A minibinder against a bacterial tail fiber protein

The starting design was a 77-residue minibinder that laid its first and third helices against the strands and neighbouring loops of its target, the tail fiber protein from bacterium 1xD42-67.

The target sequence, possibly a single domain: MDKTKHYQLNQWAAGDKVQRIDFNADNAKIDAAIKAVDAKADTRAAQTALDALAATVSGHTSALAGKGNCQIAAGTYTGTGKYGSASPTSLTFPFQPKLVAIQNRAGATPETEDSSYFDYMMMVLVWPVAQYRLCNGRNPVTITWSGNKISWYAESAPRQLNASGRIYHYVALG

The starting binder: DDDDDDDEQLRPIFQILRNGLRQLSDDDDDDEESREIRRALERHIEEFLNGEVSDPDQKESLLQRAVRLFFQLVHRN

Predicted complex (target, then binder):
């Protein structure tokens, strides 16, 4: 008695004896095979569940497109009092900055004799070359952009935003 | 005096600020003051980008206010 290739069902030849046990054995194999196929079909994701997941993924893609792709760093430094081309001030970031804003935060009230140097000096440096001094300052700095580092210098420590002991706050965007 | 040159130099700055604002998380735990600062900053950015401000002195003042608000958001977190 030959057998089928996959489920080993009887392939009857002309001289084979027909017996009830051989038919019942085939029926048992067919019944089990159909049950196994049915069980596999039950484990497949429904088309509706797959469609819902696809819609969710599309929504996440749209939401991510609406988020900014800008890196942000913030911090402080204390001025050293050094200035000039031999002693530039610099900041290094974990990314190439495209905008750096630096503000004097003295924590004290403005001096009555010369408040223009203490409480209102803010500098905005924009890659590759632009600078904007906001509040009370027109003194240009000389800027060098190098990878993730920005360096600058000026003709005095206050103009360089590096007055000795002064705390400066910065924000960088990249 | 060429007002288009001012917009050309300032527009990238406001676009960078907008991208930075979008990057700052809008967490459910943000207090109401932080939400007010975000709304004000977004309004200032929109005023510039939508062309609602034409006076050069007002454009500089708008930049000052926007950068100051951005400082407040970053340093509150």
């Amino acid at each position: 008695m030959d057998k089928t290739k996959h489920y080993q069902l009887n392939q009857w030849a002309a001289g084979d004896k027909v017996q009830r046990i051989d038919f019942n054995a085939d029926n048992a194999k067919i019944d089990a095979a159909i049950k196994a196929v049915d069980a596999k079909a039950d484990t497949r994701a429904a088309q509706t569940a797959l469609d819902a997941l696809a819609a969710t993924v599309s929504g996440h893609t749209s939401a991510l497109a609406g988020k900014g792709n800008c890196q942000i760093a913030a911090g402080t430094y204390t001025g050293t009092g050094k200035y000039g081309s031999a002693s530039p001030t610099s900041l290094t970031f974990p990314f190439q900055p495209k905008l750096v804003a630096i503000q004097n935060r003295a924590g004290a009230t403005p001096e009555t004799e010369d408040s223009s140097y203490f409480d209102y000096m803010m500098m905005v440096l924009v890659w590759p070359v632009a600078q904007y001094r906001l509040c009370n300052g027109r003194n240009p700095v000389t800027i060098t952009w190098s990878g993730n580092k920005i360096s600058w210098y000026a003709e005095s420590a206050p103009r360089q935003l590096n007055a000795s002991g002064r705390i400066y706050h910065y924000v960088a965007l990249g | 005096d060429d007002d288009d040159d001012d917009d050309e130099q300032l527009r990238p700055i406001f676009q960078i600020l907008r991208n930075g604002l979008r990057q700052l998380s809008d967490d459910d735990d943000d207090d109401e003051e932080s939400r007010e600062i975000r709304r004000a900053l977004e309004r200032h950015i929109e005023e510039f980008l939508n062309g609602e401000v034409s006076d050069p002195d007002q454009k500089e003042s708008l930049l000052q206010r926007a950068v100051r608000l951005f400082f407040q958001l970053v340093h509150r977190n």

Along helix 1, the binder's Leu10, Ile13, Ile16 and Gln23 met the target, as did Leu24 just beyond. Helix 3 contributed Gln64, Val67, Phe70, Phe71 and Val74. All structures and outcomes here came from computation, not from experiment. Each mutant was made from the best design so far, and a mutation was carried forward only if it improved on that design.

1. The first mutant had serine in place of Leu63, a helix 3 residue with no lasting hold on the target. It was predicted to bind about as tightly as the starting design. Serine made no lasting contact either, so there was probably little to lose.

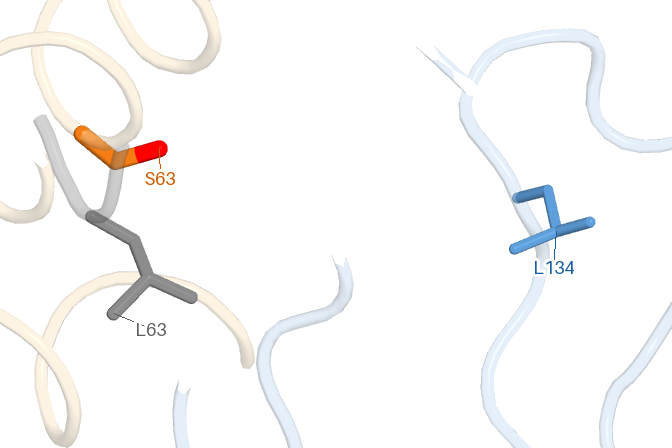
Serine (orange) in place of the binder's Leu63 (gray), with the target's Leu134 in blue. These views use one predicted model apiece and draw its polar contacts as dashes; a bond that most other predictions lack is treated as absent in the text.

2. Next came serine in place of Gln23, which lay against the target's Gly68, Cys70 and Ile72. The binder bearing it outperformed the starting design in the prediction, and Ser23 was carried forward. Serine gave up Ile72 but hydrogen-bonded to the target backbone at Asn69 and Cys70. The binder's Asn19 and Gln64 also gained bonds to the target backbone, at Asn69 and Leu134 respectively. A short side chain with a hydroxyl probably let helix 1 settle against the loop.

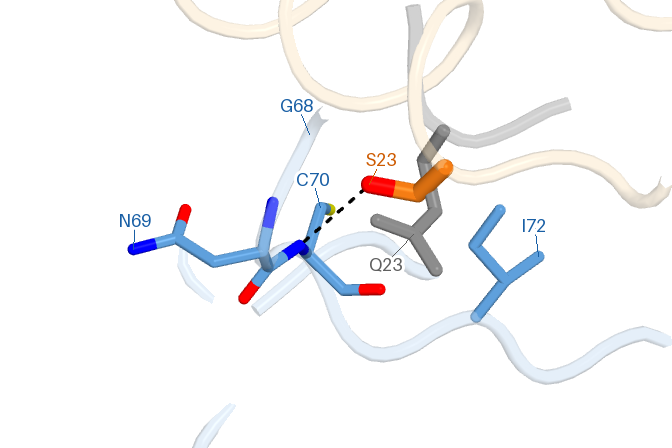
Serine in place of Gln23, with the target's Gly68, Asn69, Cys70 and Ile72.

3. Glutamate in place of Asp5 changed an early helix 1 residue that had no regular partner on the target. Its computed effect was to leave binding as it was. The longer side chain kept the negative charge and likewise found no partner.

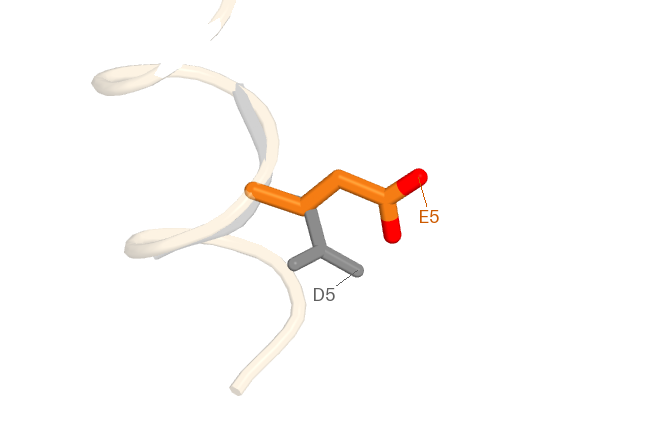
Glutamate in place of Asp5, with no target residue near enough to draw.

4. Leucine went in place of Arg22, which rested on the target's Lys67 and shared a backbone-to-backbone hydrogen bond with its Gly68. The model said the interface was about as strong as in the best design so far. Leucine kept both contacts, although helix 3 lost contacts with the target's Leu134. A bond between backbones presumably had little need of arginine's charge.

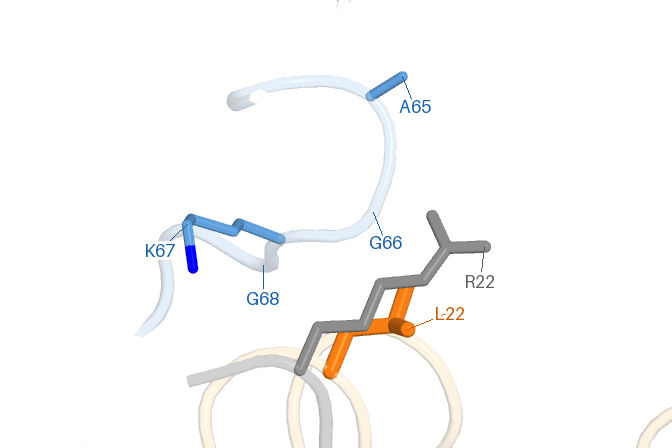
Leucine in place of Arg22, with the target's Ala65 through Gly68.

5. Consider leucine in place of Asn19, which hydrogen-bonded to the backbone and side chain of the target's Asn69 and touched its Cys70. Predicted affinity fell far below that of the best design so far. Leucine still touched Cys70, but the bonds to Asn69 vanished, as did the bond from the binder's Arg22 to the target's Gly68. New contacts earlier in helix 1 apparently could not make up for setting a nonpolar group against a polar loop.

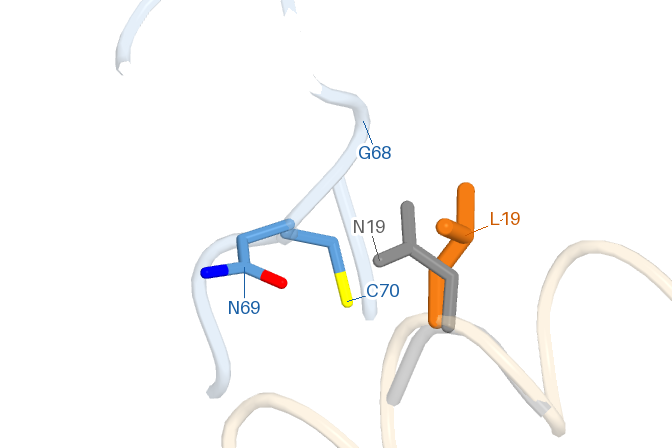
Leucine in place of Asn19, with the target's Gly68, Asn69 and Cys70.

6. Glutamine in place of Leu10 altered a helix 1 residue that leaned on the target's Tyr132. Predicted affinity stayed about the same. Glutamine held no contact, and the binder's Ile13 traded the target's Tyr132 for its Leu99, which may have offset the loss.

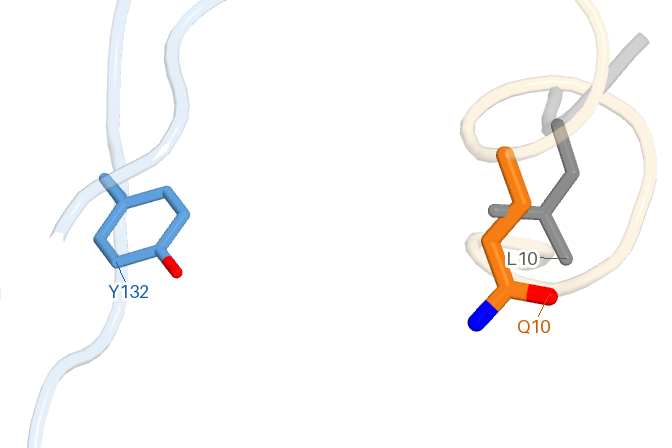
Glutamine in place of Leu10, with the target's Tyr132.

7. On helix 3, glutamine went in place of Arg68, which touched the target's Pro110 and Met122. This mutant was expected to bind about as tightly as the best design so far. Glutamine kept only Met122, suggesting that neither the charge nor the reach to Pro110 mattered much.

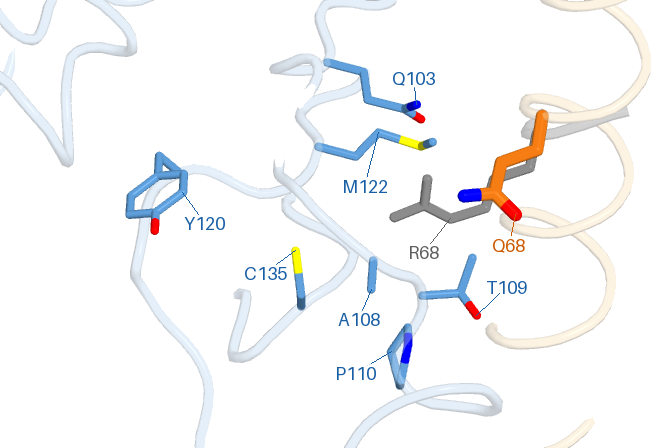
Glutamine in place of Arg68, with target residues including Pro110, Tyr120 and Met122.

8. Lysine in place of Arg22 returned to the residue beside the target's Lys67 and Gly68. In the calculation, this binder performed like the best design so far. Lysine preserved the packing and the backbone bond, as leucine had, so the position of the main chain seemed to count for more than the side chain.

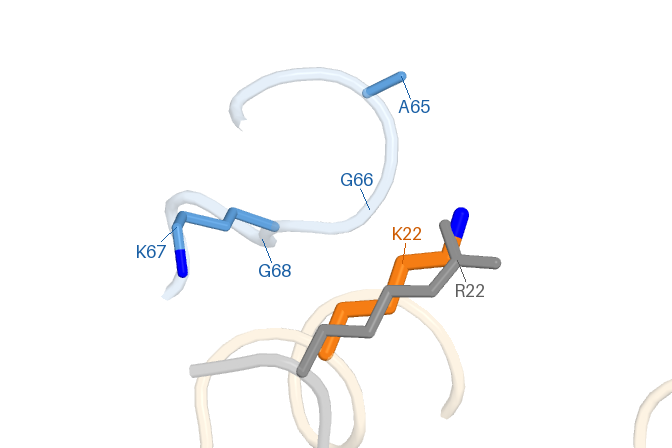
Lysine in place of Arg22, with the target's Ala65 through Gly68.

9. Then came leucine in place of Ser23, which hydrogen-bonded to the target backbone at Asn69 and Cys70. The predicted effect was to weaken binding greatly. The binder could not be placed reliably, so its new contacts were unknown. A bulky, branched side chain with no hydroxyl plausibly fitted the loop poorly.

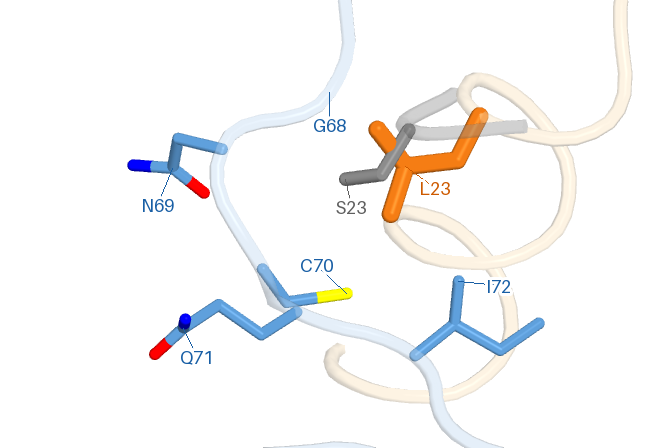
Leucine in place of Ser23, with the target's Gly68 through Ile72.

10. Tyrosine in place of Asn77 changed the binder's last residue, which did not consistently reach the target. The model left the strength of the interface essentially unchanged. The ring found no steady contact either, probably explaining why it added nothing. Elsewhere, helix 3 picked up the target's Gly107 and shed a contact with its Leu134.

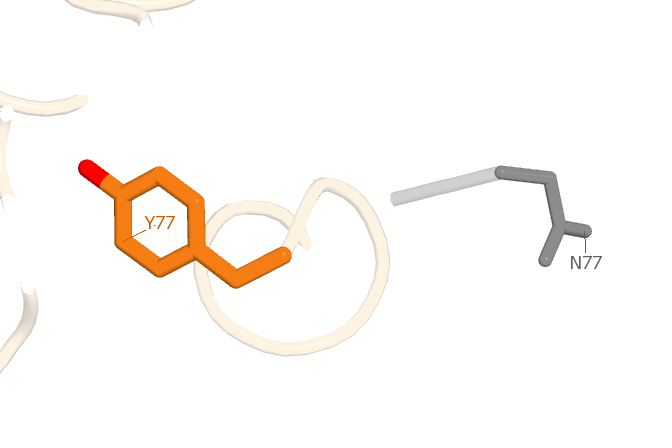
Tyrosine in place of Asn77, with the old binder laid onto the new pose and no target residue near enough to draw.

11. Take isoleucine in place of Glu60, a helix 3 residue that only grazed the target's Arg133. Relative to the best design so far, computed affinity was lowered. Isoleucine made no lasting contact, helix 1 came off the target's Tyr132, and the binder's Gln64 lost its bond to the target's Leu134. A lost charge attraction may have contributed, but so faint a contact did not clearly explain the result.

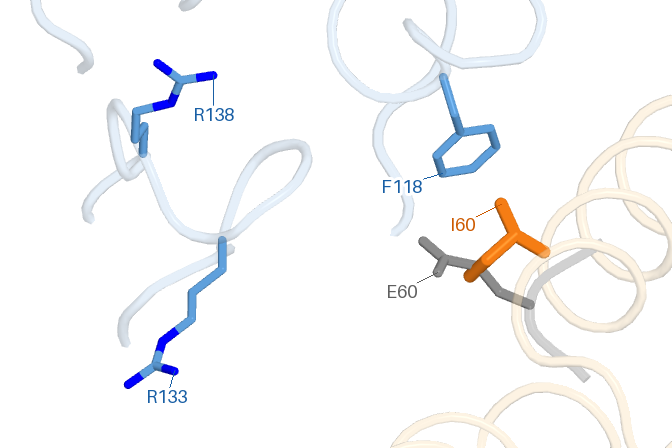
Isoleucine in place of Glu60, with the target's Phe118, Arg133 and Arg138.

12. Arginine went in place of Ile13, which sat against the target's Val126 and Tyr132. Predicted affinity went down. Arginine kept only Val126. The binder's Leu10 and Gln64 also lost contacts, though its Arg68 gained a bond to the target backbone at Tyr120. This largely hydrophobic patch probably suited a compact nonpolar residue better than a long, charged one.

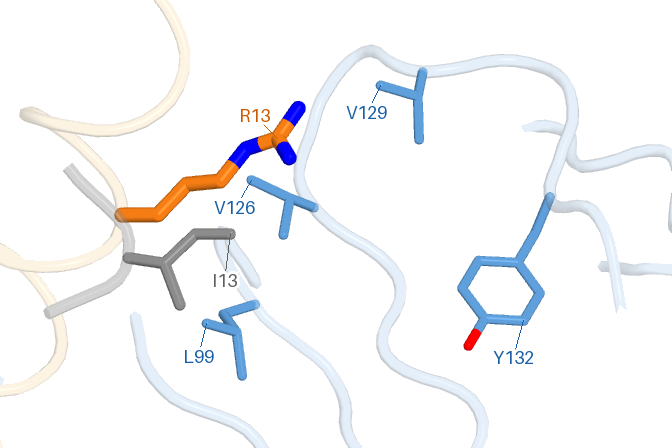
Arginine in place of Ile13, with the target's Leu99, Val126, Val129 and Tyr132.

13. Asparagine in place of Ser23 again changed the residue bonded to the target's Asn69 and Cys70. This mutant was predicted to bind far less tightly than the best design so far. Asparagine kept the Cys70 bond and reached Ile72, but lost Asn69, and the binder's Asn19 let go of the loop. The amide probably imposed a different spacing from the hydroxyl; size alone seemed insufficient, since the longer glutamine had been less costly.

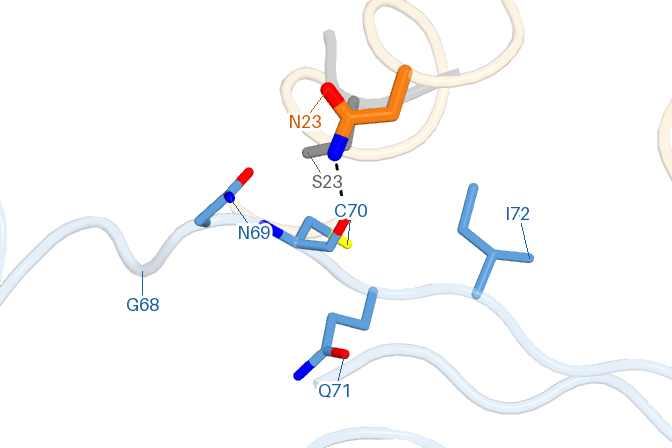
Asparagine in place of Ser23, with the target's Gly68 through Ile72.

14. Histidine went in place of Phe71, whose ring lay across the target's strands at Ala101 to Gln103 and His169 to Val171. The binder bearing it underperformed the best design so far by a wide predicted margin. Histidine gained a hydrogen bond to the His169 backbone but lost Ala101, Ile102 and Tyr170, and helix 1 lost contacts too. The new bond apparently could not replace broad hydrophobic packing.

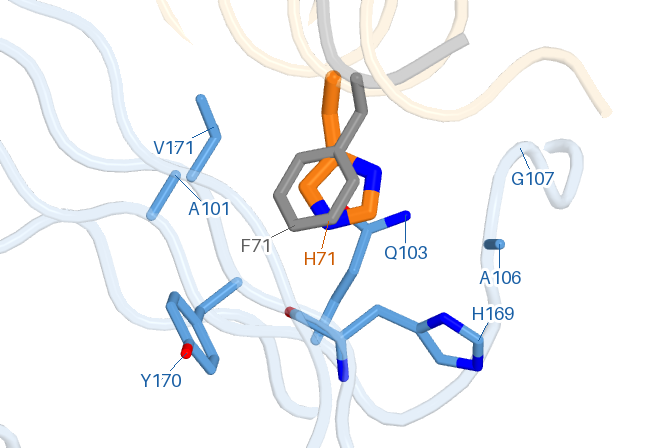
Histidine in place of Phe71, with target residues including Ala101, Gln103, His169, Tyr170 and Val171.

15. Histidine in place of Asn19 changed the side chain that bonded to the target's Asn69 and touched its Cys70. What this did to modelled binding was weaken it. Only the Cys70 contact survived. Histidine can form hydrogen bonds, but its ring presumably could not present them where the amide had.

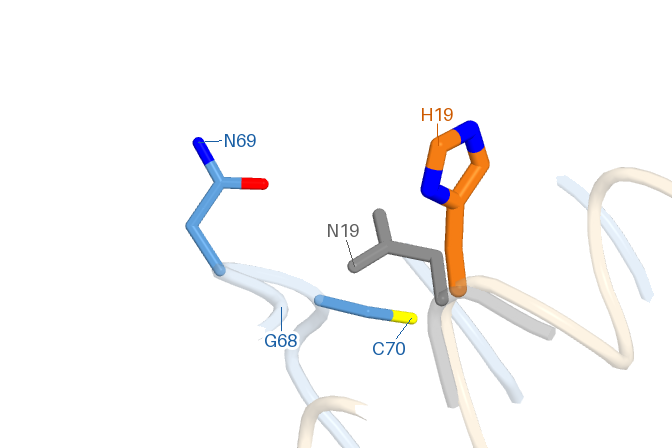
Histidine in place of Asn19, with the target's Gly68, Asn69 and Cys70.

16. Glycine in place of Asn19 altered the same partner of the target's Asn69 and Cys70. The model said the interface weakened. Glycine merely brushed the target's Gly68 and Cys70, and the binder's Arg22, Ser23 and Gln64 lost hydrogen bonds. Leucine, histidine and glycine had all forfeited the bonds to Asn69, making that the likely common cause.

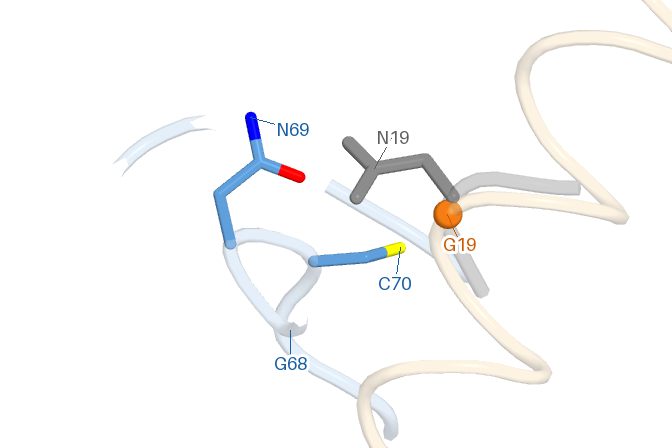
Glycine in place of Asn19, with the target's Gly68, Asn69 and Cys70.

17. Consider arginine in place of Pro12, a helix 1 residue with no persistent target contact. Predicted affinity rose above that of the best design so far, and the mutation was kept. Arginine lay along the target's Val126 and hydrogen-bonded to the backbone of its Trp127. The binder's Gln9 reached the target's Val129, and Ile13 gained the target's Leu99 and Val124, while packing on Tyr132 and the bond to Leu134 were lost. The longer reach probably helped, and removing a proline may also have eased the helix.

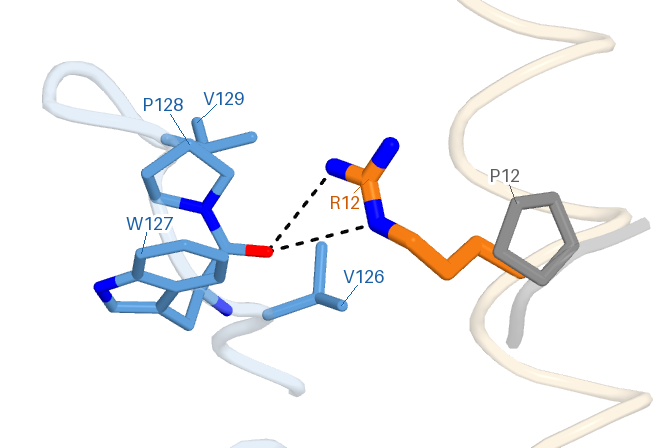
Arginine in place of Pro12, with the target's Val126, Trp127, Pro128 and Val129.

The best design overall carried serine in place of Gln23 and arginine in place of Pro12. It was predicted to bind far better than the start, with a confidently modelled interface.

Its sequence: DDDDDDDEQLRRIFQILRNGLRSLSDDDDDDEESREIRRALERHIEEFLNGEVSDPDQKESLLQRAVRLFFQLVHRN

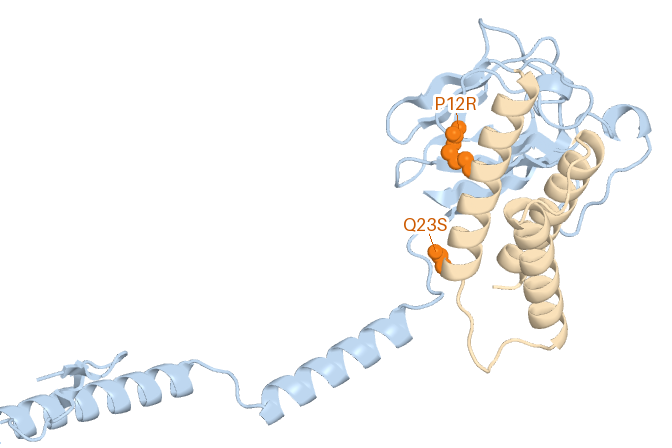
The final complex, with the target pale blue, the binder pale orange, and the binder's Arg12 and Ser23 side chains as orange spheres.

So what did this target want? At its loop from Gly68 to Cys70, the predictions favored precisely placed hydrogen bonds, from asparagine at binder position 19 and serine at 23. Position 22 bonded through its backbone and accepted leucine or lysine. Over the target's strands they favored hydrophobic side chains, notably the binder's Phe71 and Ile13. Its Ile16, Leu24, Val67, Phe70 and Val74 also packed there, though none was mutated. At binder position 12 they favored arginine, long enough to reach the target's Trp127 backbone, over proline.

The predictions argued against leucine or asparagine at binder position 23, losing the amide at 19, histidine at 71, arginine at 13 and, for less clear reasons, isoleucine in place of Glu60. They were indifferent to the mutations tried at 5, 10, 63, 68 and 77. In short, they favored nonpolar packing on the strands and well-fitted polar groups along the backbone of the loops.